# Substitutions in a nanobody designed against an HdeA/HdeB family protein

The target, an HdeA/HdeB family protein from Puniceibacterium: MKFTMLTALAAFTLTASGALALGQKECDLQGGLVMQVVEARKSGADNGAAAQLVQAGLDGEAQKYGAIVPAVVDWVYTLPEAQLGTAVGDSWVEGCLKQ

The starting nanobody, numbered sequentially rather than by an antibody scheme: QVQLVESGGGLVQAGGSLRLSCAASGSISGRNYWGWYRQAPGKQRELVAAINNDGRTYYADSVKGRFTISRDNAKNTVYLQMNSLKPGDTAVYYCNLLDPFGEAFPFYWGQGTQVTVSS

Backbone model:
């Protein structure tokens, strides 16, 4: 591989980008709580009930992310009901890793 | 497109105080959530404080009683008042905005501001 196009990609991914982002482990923790919110919504919970249920259910290393649960609830409850599946958590992880 | 700009970092003696600010440029929705994270050299970025749309706050145990997060909705700005600073608070501090009703992915980061606490 001697194409300048590949080196241009490497240049855009400067080391600061990797040092500034959450890692795979942290993004996976957040993706897991996102899926708990999805399941709460699918079970018929409203926004407030979902936030309480998911916050109460967090344990271990995920407990620190109880702070973001209300925001995740607001976001999940904007999604079309037909899209409520494992892809929602996967999309969160993908976006989290790109930050 | 939303951009976040932190300010207020710097060098301070242990026991001292700093106030960080972070302002959003561009359009954000009326219901949003702010946080401060920090990343010390060689460590994972960690959540320090968060403030919900209704003003409810969360703090990491390592900063409770010393740090206060607040927000000014009219200025689209979040603050972190840091008192009784310790050398262990040395890190780059990043503000974070969650705007669930704006773009497809709601998560935004600022560029970071360095805080250095000397003993």
């Amino acid at each position: 591989m001697k194409f300048t196009m590949l080196t241009a990609l490497a240049a855009f991914t400067l080391t600061a980008s990797g040092a500034l982002a959450l890692g795979q482990k942290e993004c996976d923790l957040q993706g897991g709580l996102v899926m708990q919110v999805v399941e709460a919504r699918k079970s018929g919970a409203d926004n407030g009930a979902a936030a309480q249920l998911v916050q109460a259910g967090l344990d271990g290393e995920a407990q620190k992310y109880g702070a973001i649960v209300p925001a995740v609830v607001d976001w999940v409850y904007t999604l079309p009901e037909a899209q409520l599946g494992t892809a929602v958590g996967d999309s969160w992880v993908e976006g989290c890793l790109k930050q | 497109q939303v951009q976040l700009v932190e300010s207020g970092g710097g060098l301070v003696q242990a026991g001292g105080s700093l106030r960080l600010s972070c302002a959003a440029s561009g359009s954000i929705s009326g219901r949003n959530y702010w946080g401060w994270y920090r990343q010390a050299p060689g460590k994972q970025r960690e959540l320090v404080a968060a403030i919900n749309n209704d003003g409810r706050t969360y703090y990491a145990d390592s900063v409770k009683g010393r740090f206060t997060i607040s927000r000014d909705n009219a200025k689209n700005t979040v603050y972190l008042q840091m008192n009784s600073l310790k050398p262990g608070d040395t890190a780059v501090y990043y503000c974070n905005l969650l705007d669930p009703f704006g773009e497809a992915f709601p998560f935004y980061w600022g560029q970071g501001t360095q805080v250095t606490v000397s003993s």

All structures and binding effects described here are computed, and none is measured.

## 1. Positions 58, 105 and 106

The first mutant changes Y to F at position 58, F to Y at position 105 and P to A at position 106, and is computed to be strongly unfavorable. In the starting design, Y58 in CDR2 lies against target A67, while in CDR3 F105 covers target W92, G95 and C96 and P106 meets target W75 and W92. The mutant has no reliable placement, so its contacts cannot be read. The starting design remains the reference, the best so far.

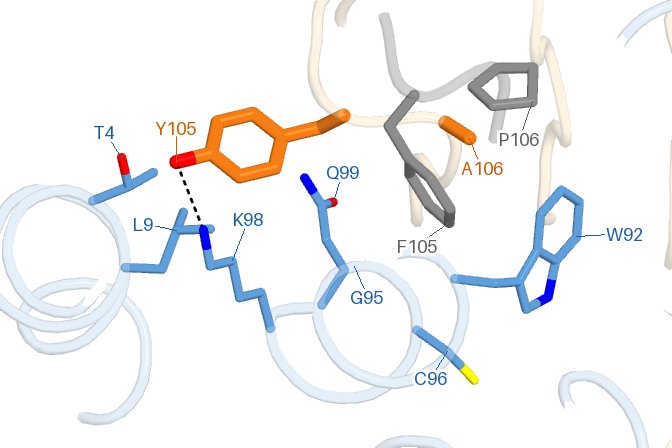
F105Y and P106A near target W92, G95 and C96, with old side chains gray, new ones orange and target residues blue. Only one of the repeated predictions is pictured each time, with dashes for its possible hydrogen bonds; the text goes by what most predictions agree on, which may be fewer bonds.

## 2. Positions 98 and 107

With L to Y at position 98 and F to Q at position 107, the mutant comes out behind in the prediction. Y98 keeps the leucine's contacts with target I68 and A71 and also reaches W92. Q107, however, loses the phenylalanine's contact with that tryptophan, and binder R31 stops packing against target D74. A polar amide may be a poor substitute for a ring beside W92. Neither substitution is kept.

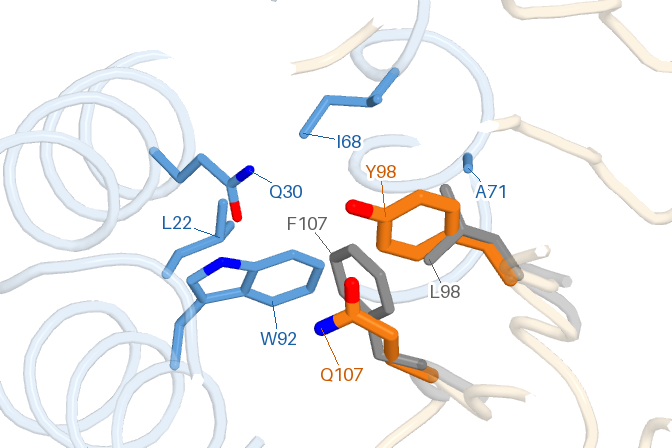
L98Y and F107Q with target I68, A71 and W92.

## 3. Positions 58 and 107

Changing Y to T at position 58 and F to N at position 107 is expected to hurt badly. Small polar side chains replace the rings that meet target A67 and W92, and the model cannot settle on a complex. Lost nonpolar surface is a plausible cause, at either site or both. The reference stands.

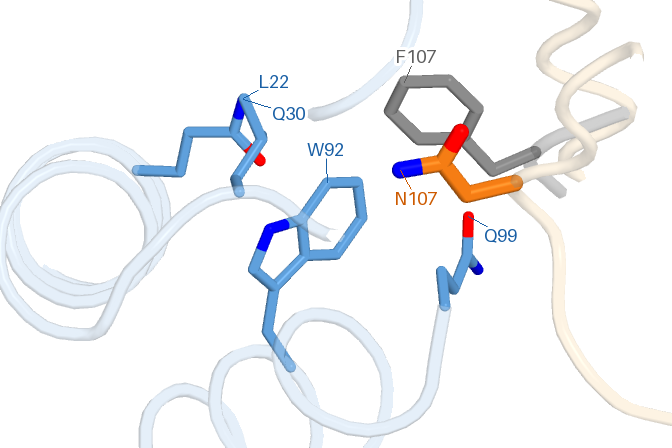
F107N with target L22, Q30, W92 and Q99.

## 4. Positions 58, 100 and 106

This mutant combines Y to M at position 58, P to A at position 100 and P to Y at position 106, and comes out far behind in the prediction. In the reference, P100 rests on target A71, D74 and W75, and P106 shares W75. Removing both prolines could loosen CDR3, but the mutant's placement is too uncertain to tell, and it is dropped.

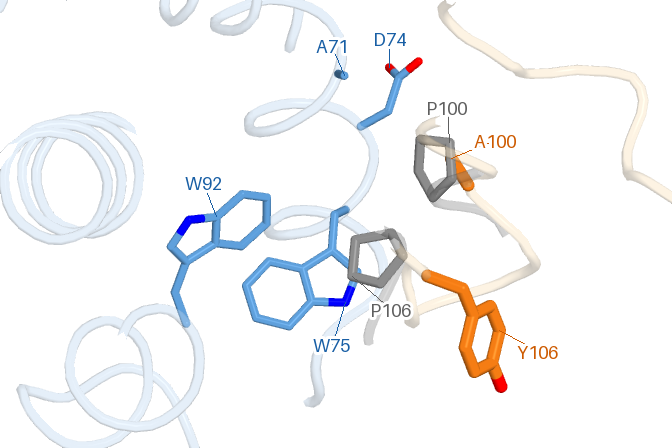
P106Y and P100A, overlaid on the earlier design's pose, with target A71, D74, W75 and W92.

## 5. Positions 100 and 101

Together, P to L at position 100 and F to G at position 101 are computed to be very unfavorable. Glycine removes the ring that lies on target D74 and T78, while leucine lifts the proline's restraint on the backbone. No dependable complex emerges, perhaps because this stretch of CDR3 becomes too flexible. The reference is unchanged.

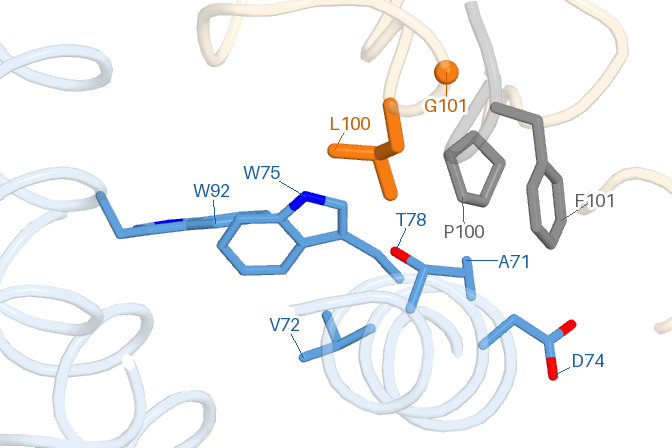
P100L and F101G with target A71, D74, W75 and T78.

## 6. Positions 58, 105 and 108

The substitutions Y to H at position 58, F to V at position 105 and Y to H at position 108 are expected to hurt severely. Binder Y108 has no lasting target contact to lose, but valine offers much less surface than F105 spreads over target W92, G95 and C96. With no trustworthy pose the cause stays open, and all three are discarded.

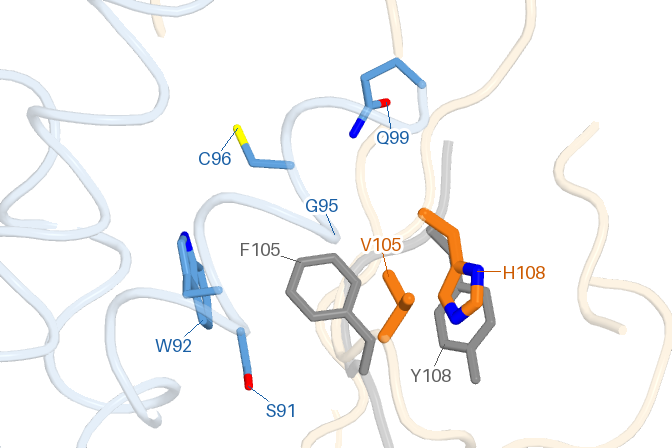
F105V and Y108H with target W92, G95, C96 and Q99.

## 7. Positions 101 and 104

A mutant with F to L at position 101 and A to G at position 104 comes out ahead in the prediction. L101 only grazes target D74 and T78, where the phenylalanine packs, and position 104 makes no stable contact before or after. Binder R31 also loses its packing on target D74. The contacts do not explain the gain, although glycine may let CDR3 bend more comfortably. This mutant becomes the reference.

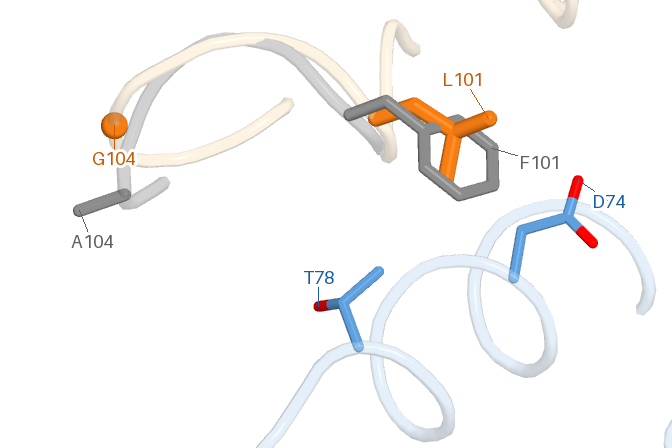
F101L and A104G with target D74 and T78.

## 8. Positions 33, 98 and 101

Changing Y to R at position 33, L to M at position 98 and L to S at position 101 is computed to be highly unfavorable. In the reference, Y33 in CDR1 covers target P70, A71 and D74 and hydrogen-bonds to D74, while L98 meets target I68 and A71. Arginine could in principle pair with the aspartate, but the mutant finds no clear pose and is set aside.

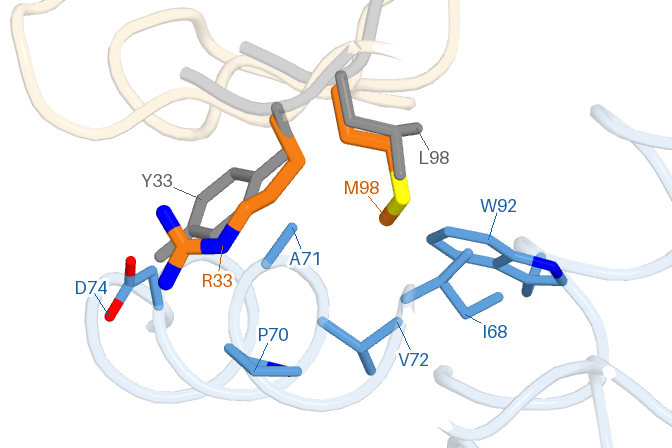
L98M and Y33R with target I68, P70, A71 and D74.

## 9. Positions 33, 101 and 106

With Y to F at position 33, L to G at position 101 and P to Y at position 106, the design falls far behind in the prediction. Phenylalanine lacks the hydroxyl that can bond to target D74, and the proline against target W75 and W92 is gone. The resulting pose is unreliable, so no single cause can be named. The reference holds.

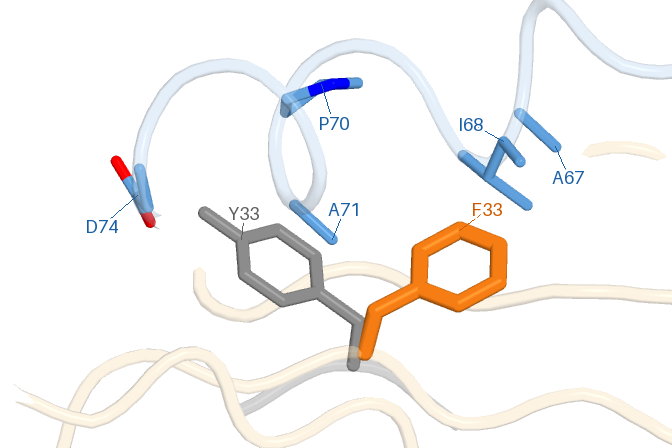
Y33F, overlaid on the earlier design's pose, with target P70, A71 and D74.

## 10. Positions 33 and 58

The pair Y to H at position 33 and Y to F at position 58 is expected to hurt. H33 still hydrogen-bonds to target D74 and touches P70 and A71, and F58 still meets target A67. What disappears is the packing of position 33 on target D74 and of binder P100 on target A71, which suggests a looser fit despite the surviving bond. Both tyrosines stay.

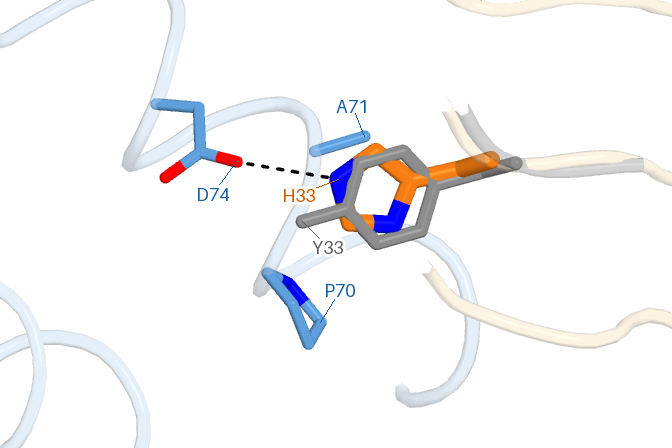
Y33H with target P70, A71 and D74.

## 11. Positions 52 and 53

In CDR2, N to G at position 52 and N to S at position 53 are computed to be favorable. Their own contacts are faint: G52 brushes target A67, and S53 takes over a light touch on target P70 from position 52. More changes elsewhere. Binder Y33 leaves target P70 and A71, gives up its bond to D74 and settles on A67 and I68, while framework L47 gains target K64. The smaller side chains may make room for this arrangement. The mutant is the new reference.

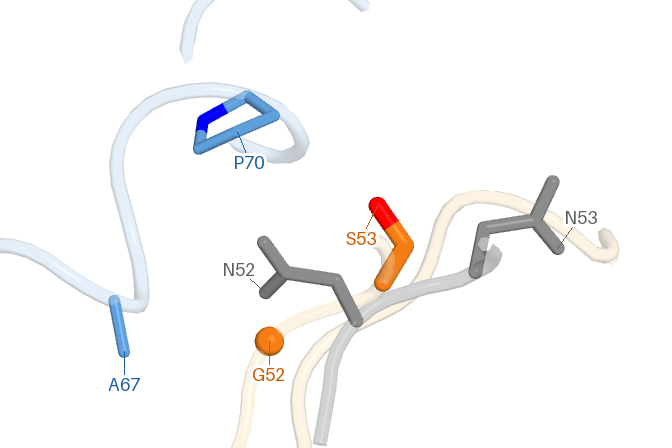
N52G and N53S with target A67 and P70.

## 12. Positions 33, 101 and 107

The next mutant carries Y to M at position 33, L to D at position 101 and F to Y at position 107, and is expected to hurt greatly. M33 retains target A67 and I68, but D101 loses the light touch on target T78. Y107 keeps target W92 and trades packing on Q30 and I68 for a hydrogen bond to Q30. Binder R56 also loses target G66. The new bond apparently cannot offset these changes, and the reference stays.

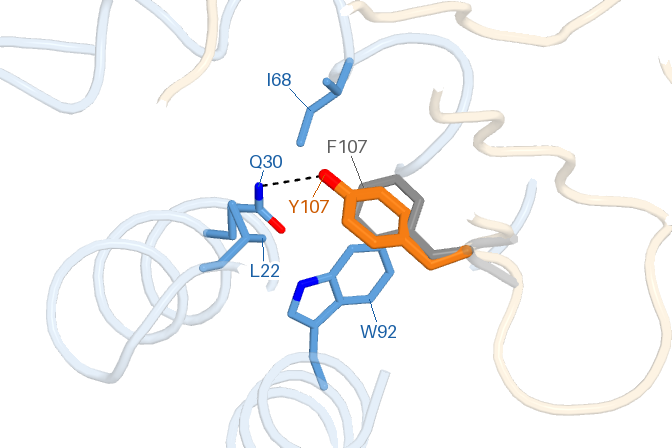
F107Y with target Q30, I68 and W92.

## 13. Positions 102 and 106

Substituting G to P at position 102 and P to Y at position 106 puts the mutant behind in the prediction. Neither new residue holds a target contact, whereas P106 meets target W75 and W92. The binder shifts: its F105 moves from target G95 and C96 to A71 and W75, and its L98 loses target A71. The new packing seems not to repay the old, and the mutant is not kept.

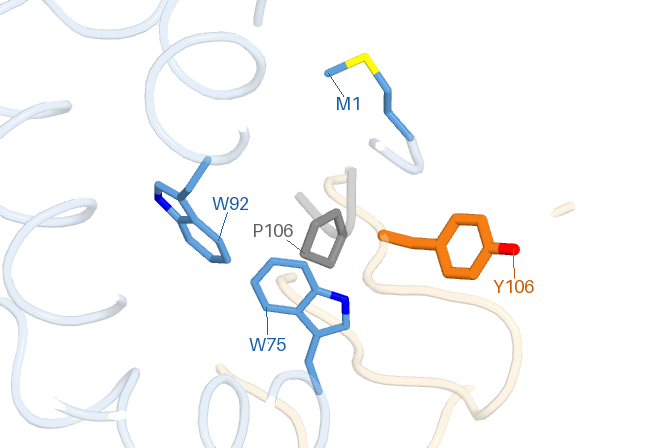
P106Y with target M1, W75 and W92.

## 14. Positions 33, 58 and 101

The combination of Y to F at position 33, Y to N at position 58 and L to I at position 101 is computed to be strongly unfavorable. F33 stays on target A67 and I68, but N58 only skims target Q63, K64 and A67, where the tyrosine packs on K64. I101 loses target T78, binder P100 loses target A71, and binder F107 loses target Q30 and I68. Packing thins at several sites, a likely reason for the decline. The reference is retained.

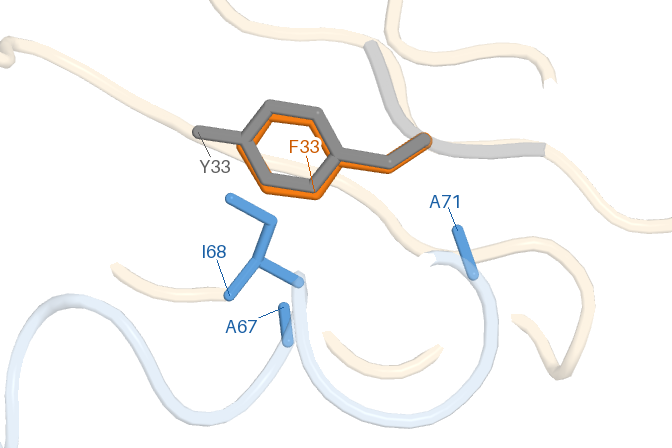
Y33F with target A67, I68 and A71.

## 15. Positions 52, 54 and 101

Here G to N at position 52, D to S at position 54 and L to G at position 101 are expected to hurt. The restored N52 hydrogen-bonds to the backbone of target A67, and framework R45 gains target A21. However, positions 54 and 101 lose their light contacts, binder R56 leaves target A67 and binder F107 leaves target I68. Again an added hydrogen bond does not ensure a better design, and none of the three is carried forward.

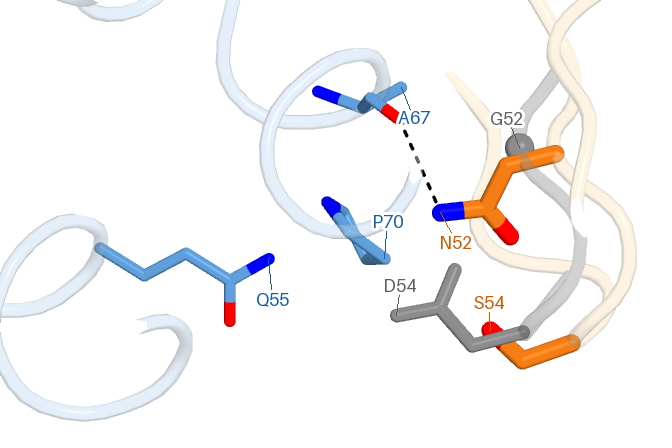
G52N and D54S with target Q55, A67 and P70.

## 16. Positions 99 and 106

The mutant with D to A at position 99 and P to Y at position 106 comes out about level in the prediction. Neither new side chain holds the target. As in mutant 13, the binder shifts, its L98 losing target A71 and its F105 losing target G95 and C96. This time binder R31 gains packing on target P70 and hydrogen bonds to N47 and D74, which may balance the losses. The reference does not change.

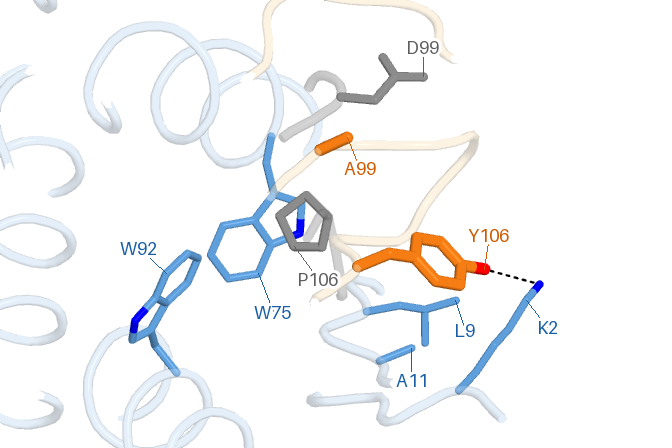
P106Y and D99A with target K2, W75 and W92.

## 17. Positions 56, 100 and 106

Combining R to S at position 56, P to L at position 100 and P to Y at position 106 is expected to help. S56 keeps only a trace of the arginine's contact with target Q55, G66 and A67. In a shifted pose, L100 packs on target A71, W75 and W92, while Y106 turns to target K2. Binder R31 exchanges its salt bridge with target D74 for packing on A71 and W75 and a hydrogen bond to T78. Binder L98 loses target A71, and binder F105 loses target G95.

Leucine may take over the two tryptophans that P106 vacates, which would fit the lack of gain from tyrosine 106 in earlier mutants. Yet leucine 100 also appears in the unfavorable mutant 5, so the credit belongs to the combination, which becomes the reference.

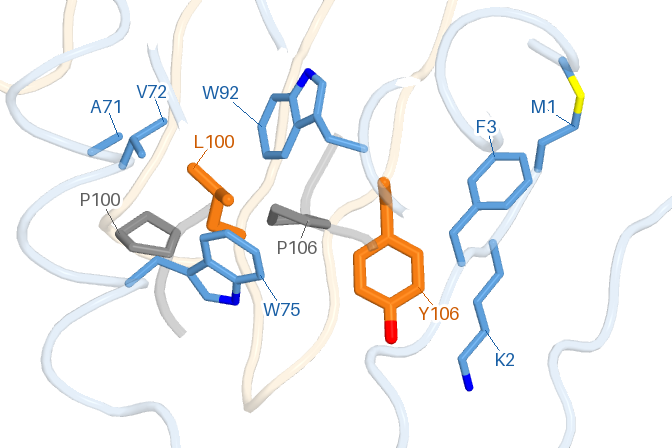
P100L and P106Y with target K2, A71, W75 and W92.

## 18. Positions 52, 102 and 105

With G to A at position 52, G to A at position 102 and F to Y at position 105, the mutant is computed to be very unfavorable. In the reference, the glycines sit lightly against target A67 and target W75 and T78, respectively. F105 packs among target F3, W75, S91 and W92, with a main-chain hydrogen bond to F3. Added methyl groups or a hydroxyl could crowd these sites, but no credible pose is available to check. The mutant is dropped.

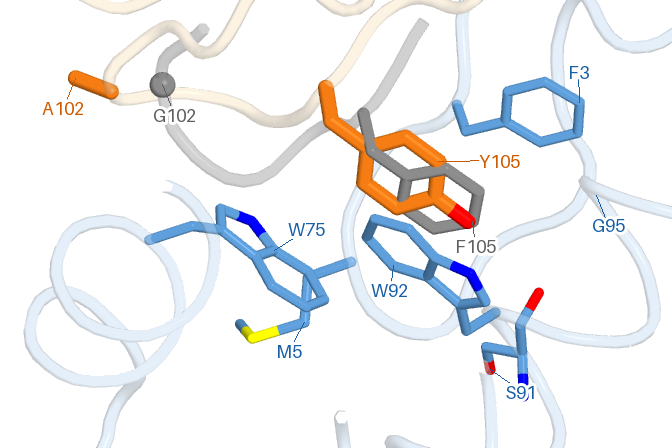
F105Y and G102A with target F3, W75, S91 and W92.

## The best design and what the target asks of a binder

Mutant 17 is the best overall and comes out far ahead of the start in the prediction, with a confidently modelled interface. It accumulates the substitutions of mutants 7, 11 and 17.

Its sequence: QVQLVESGGGLVQAGGSLRLSCAASGSISGRNYWGWYRQAPGKQRELVAAIGSDGSTYYADSVKGRFTISRDNAKNTVYLQMNSLKPGDTAVYYCNLLDLLGEGFYFYWGQGTQVTVSS

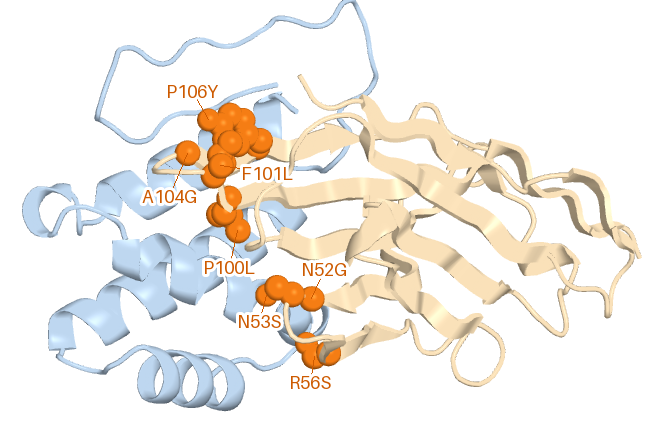
The final complex, with the target pale blue, the binder pale orange and side chains that differ from the start as orange spheres.

The predictions favor nonpolar and aromatic side chains around target W75 and W92, supplied by binder L98, L100, F105 and F107. The backbone of binder E103 and G104 adds hydrogen bonds to target W75. Along the target's K64 to T78 stretch, binder L47 and Y58 meet K64, Y33 covers A67 and I68, and R31 bonds to T78. Framework Y37 and W109 cover target L22, and W109 also bonds to target Q99.

The predictions also favor small residues at binder positions 52, 53, 56 and 104, and tyrosine at 106 in the company of L100 and S56. They disfavor replacing binder Y33, Y58, F105 or F107, even with similar rings, and trading packing for an extra hydrogen bond. Since every mutant changes several residues, these preferences are inferences from combinations rather than isolated effects.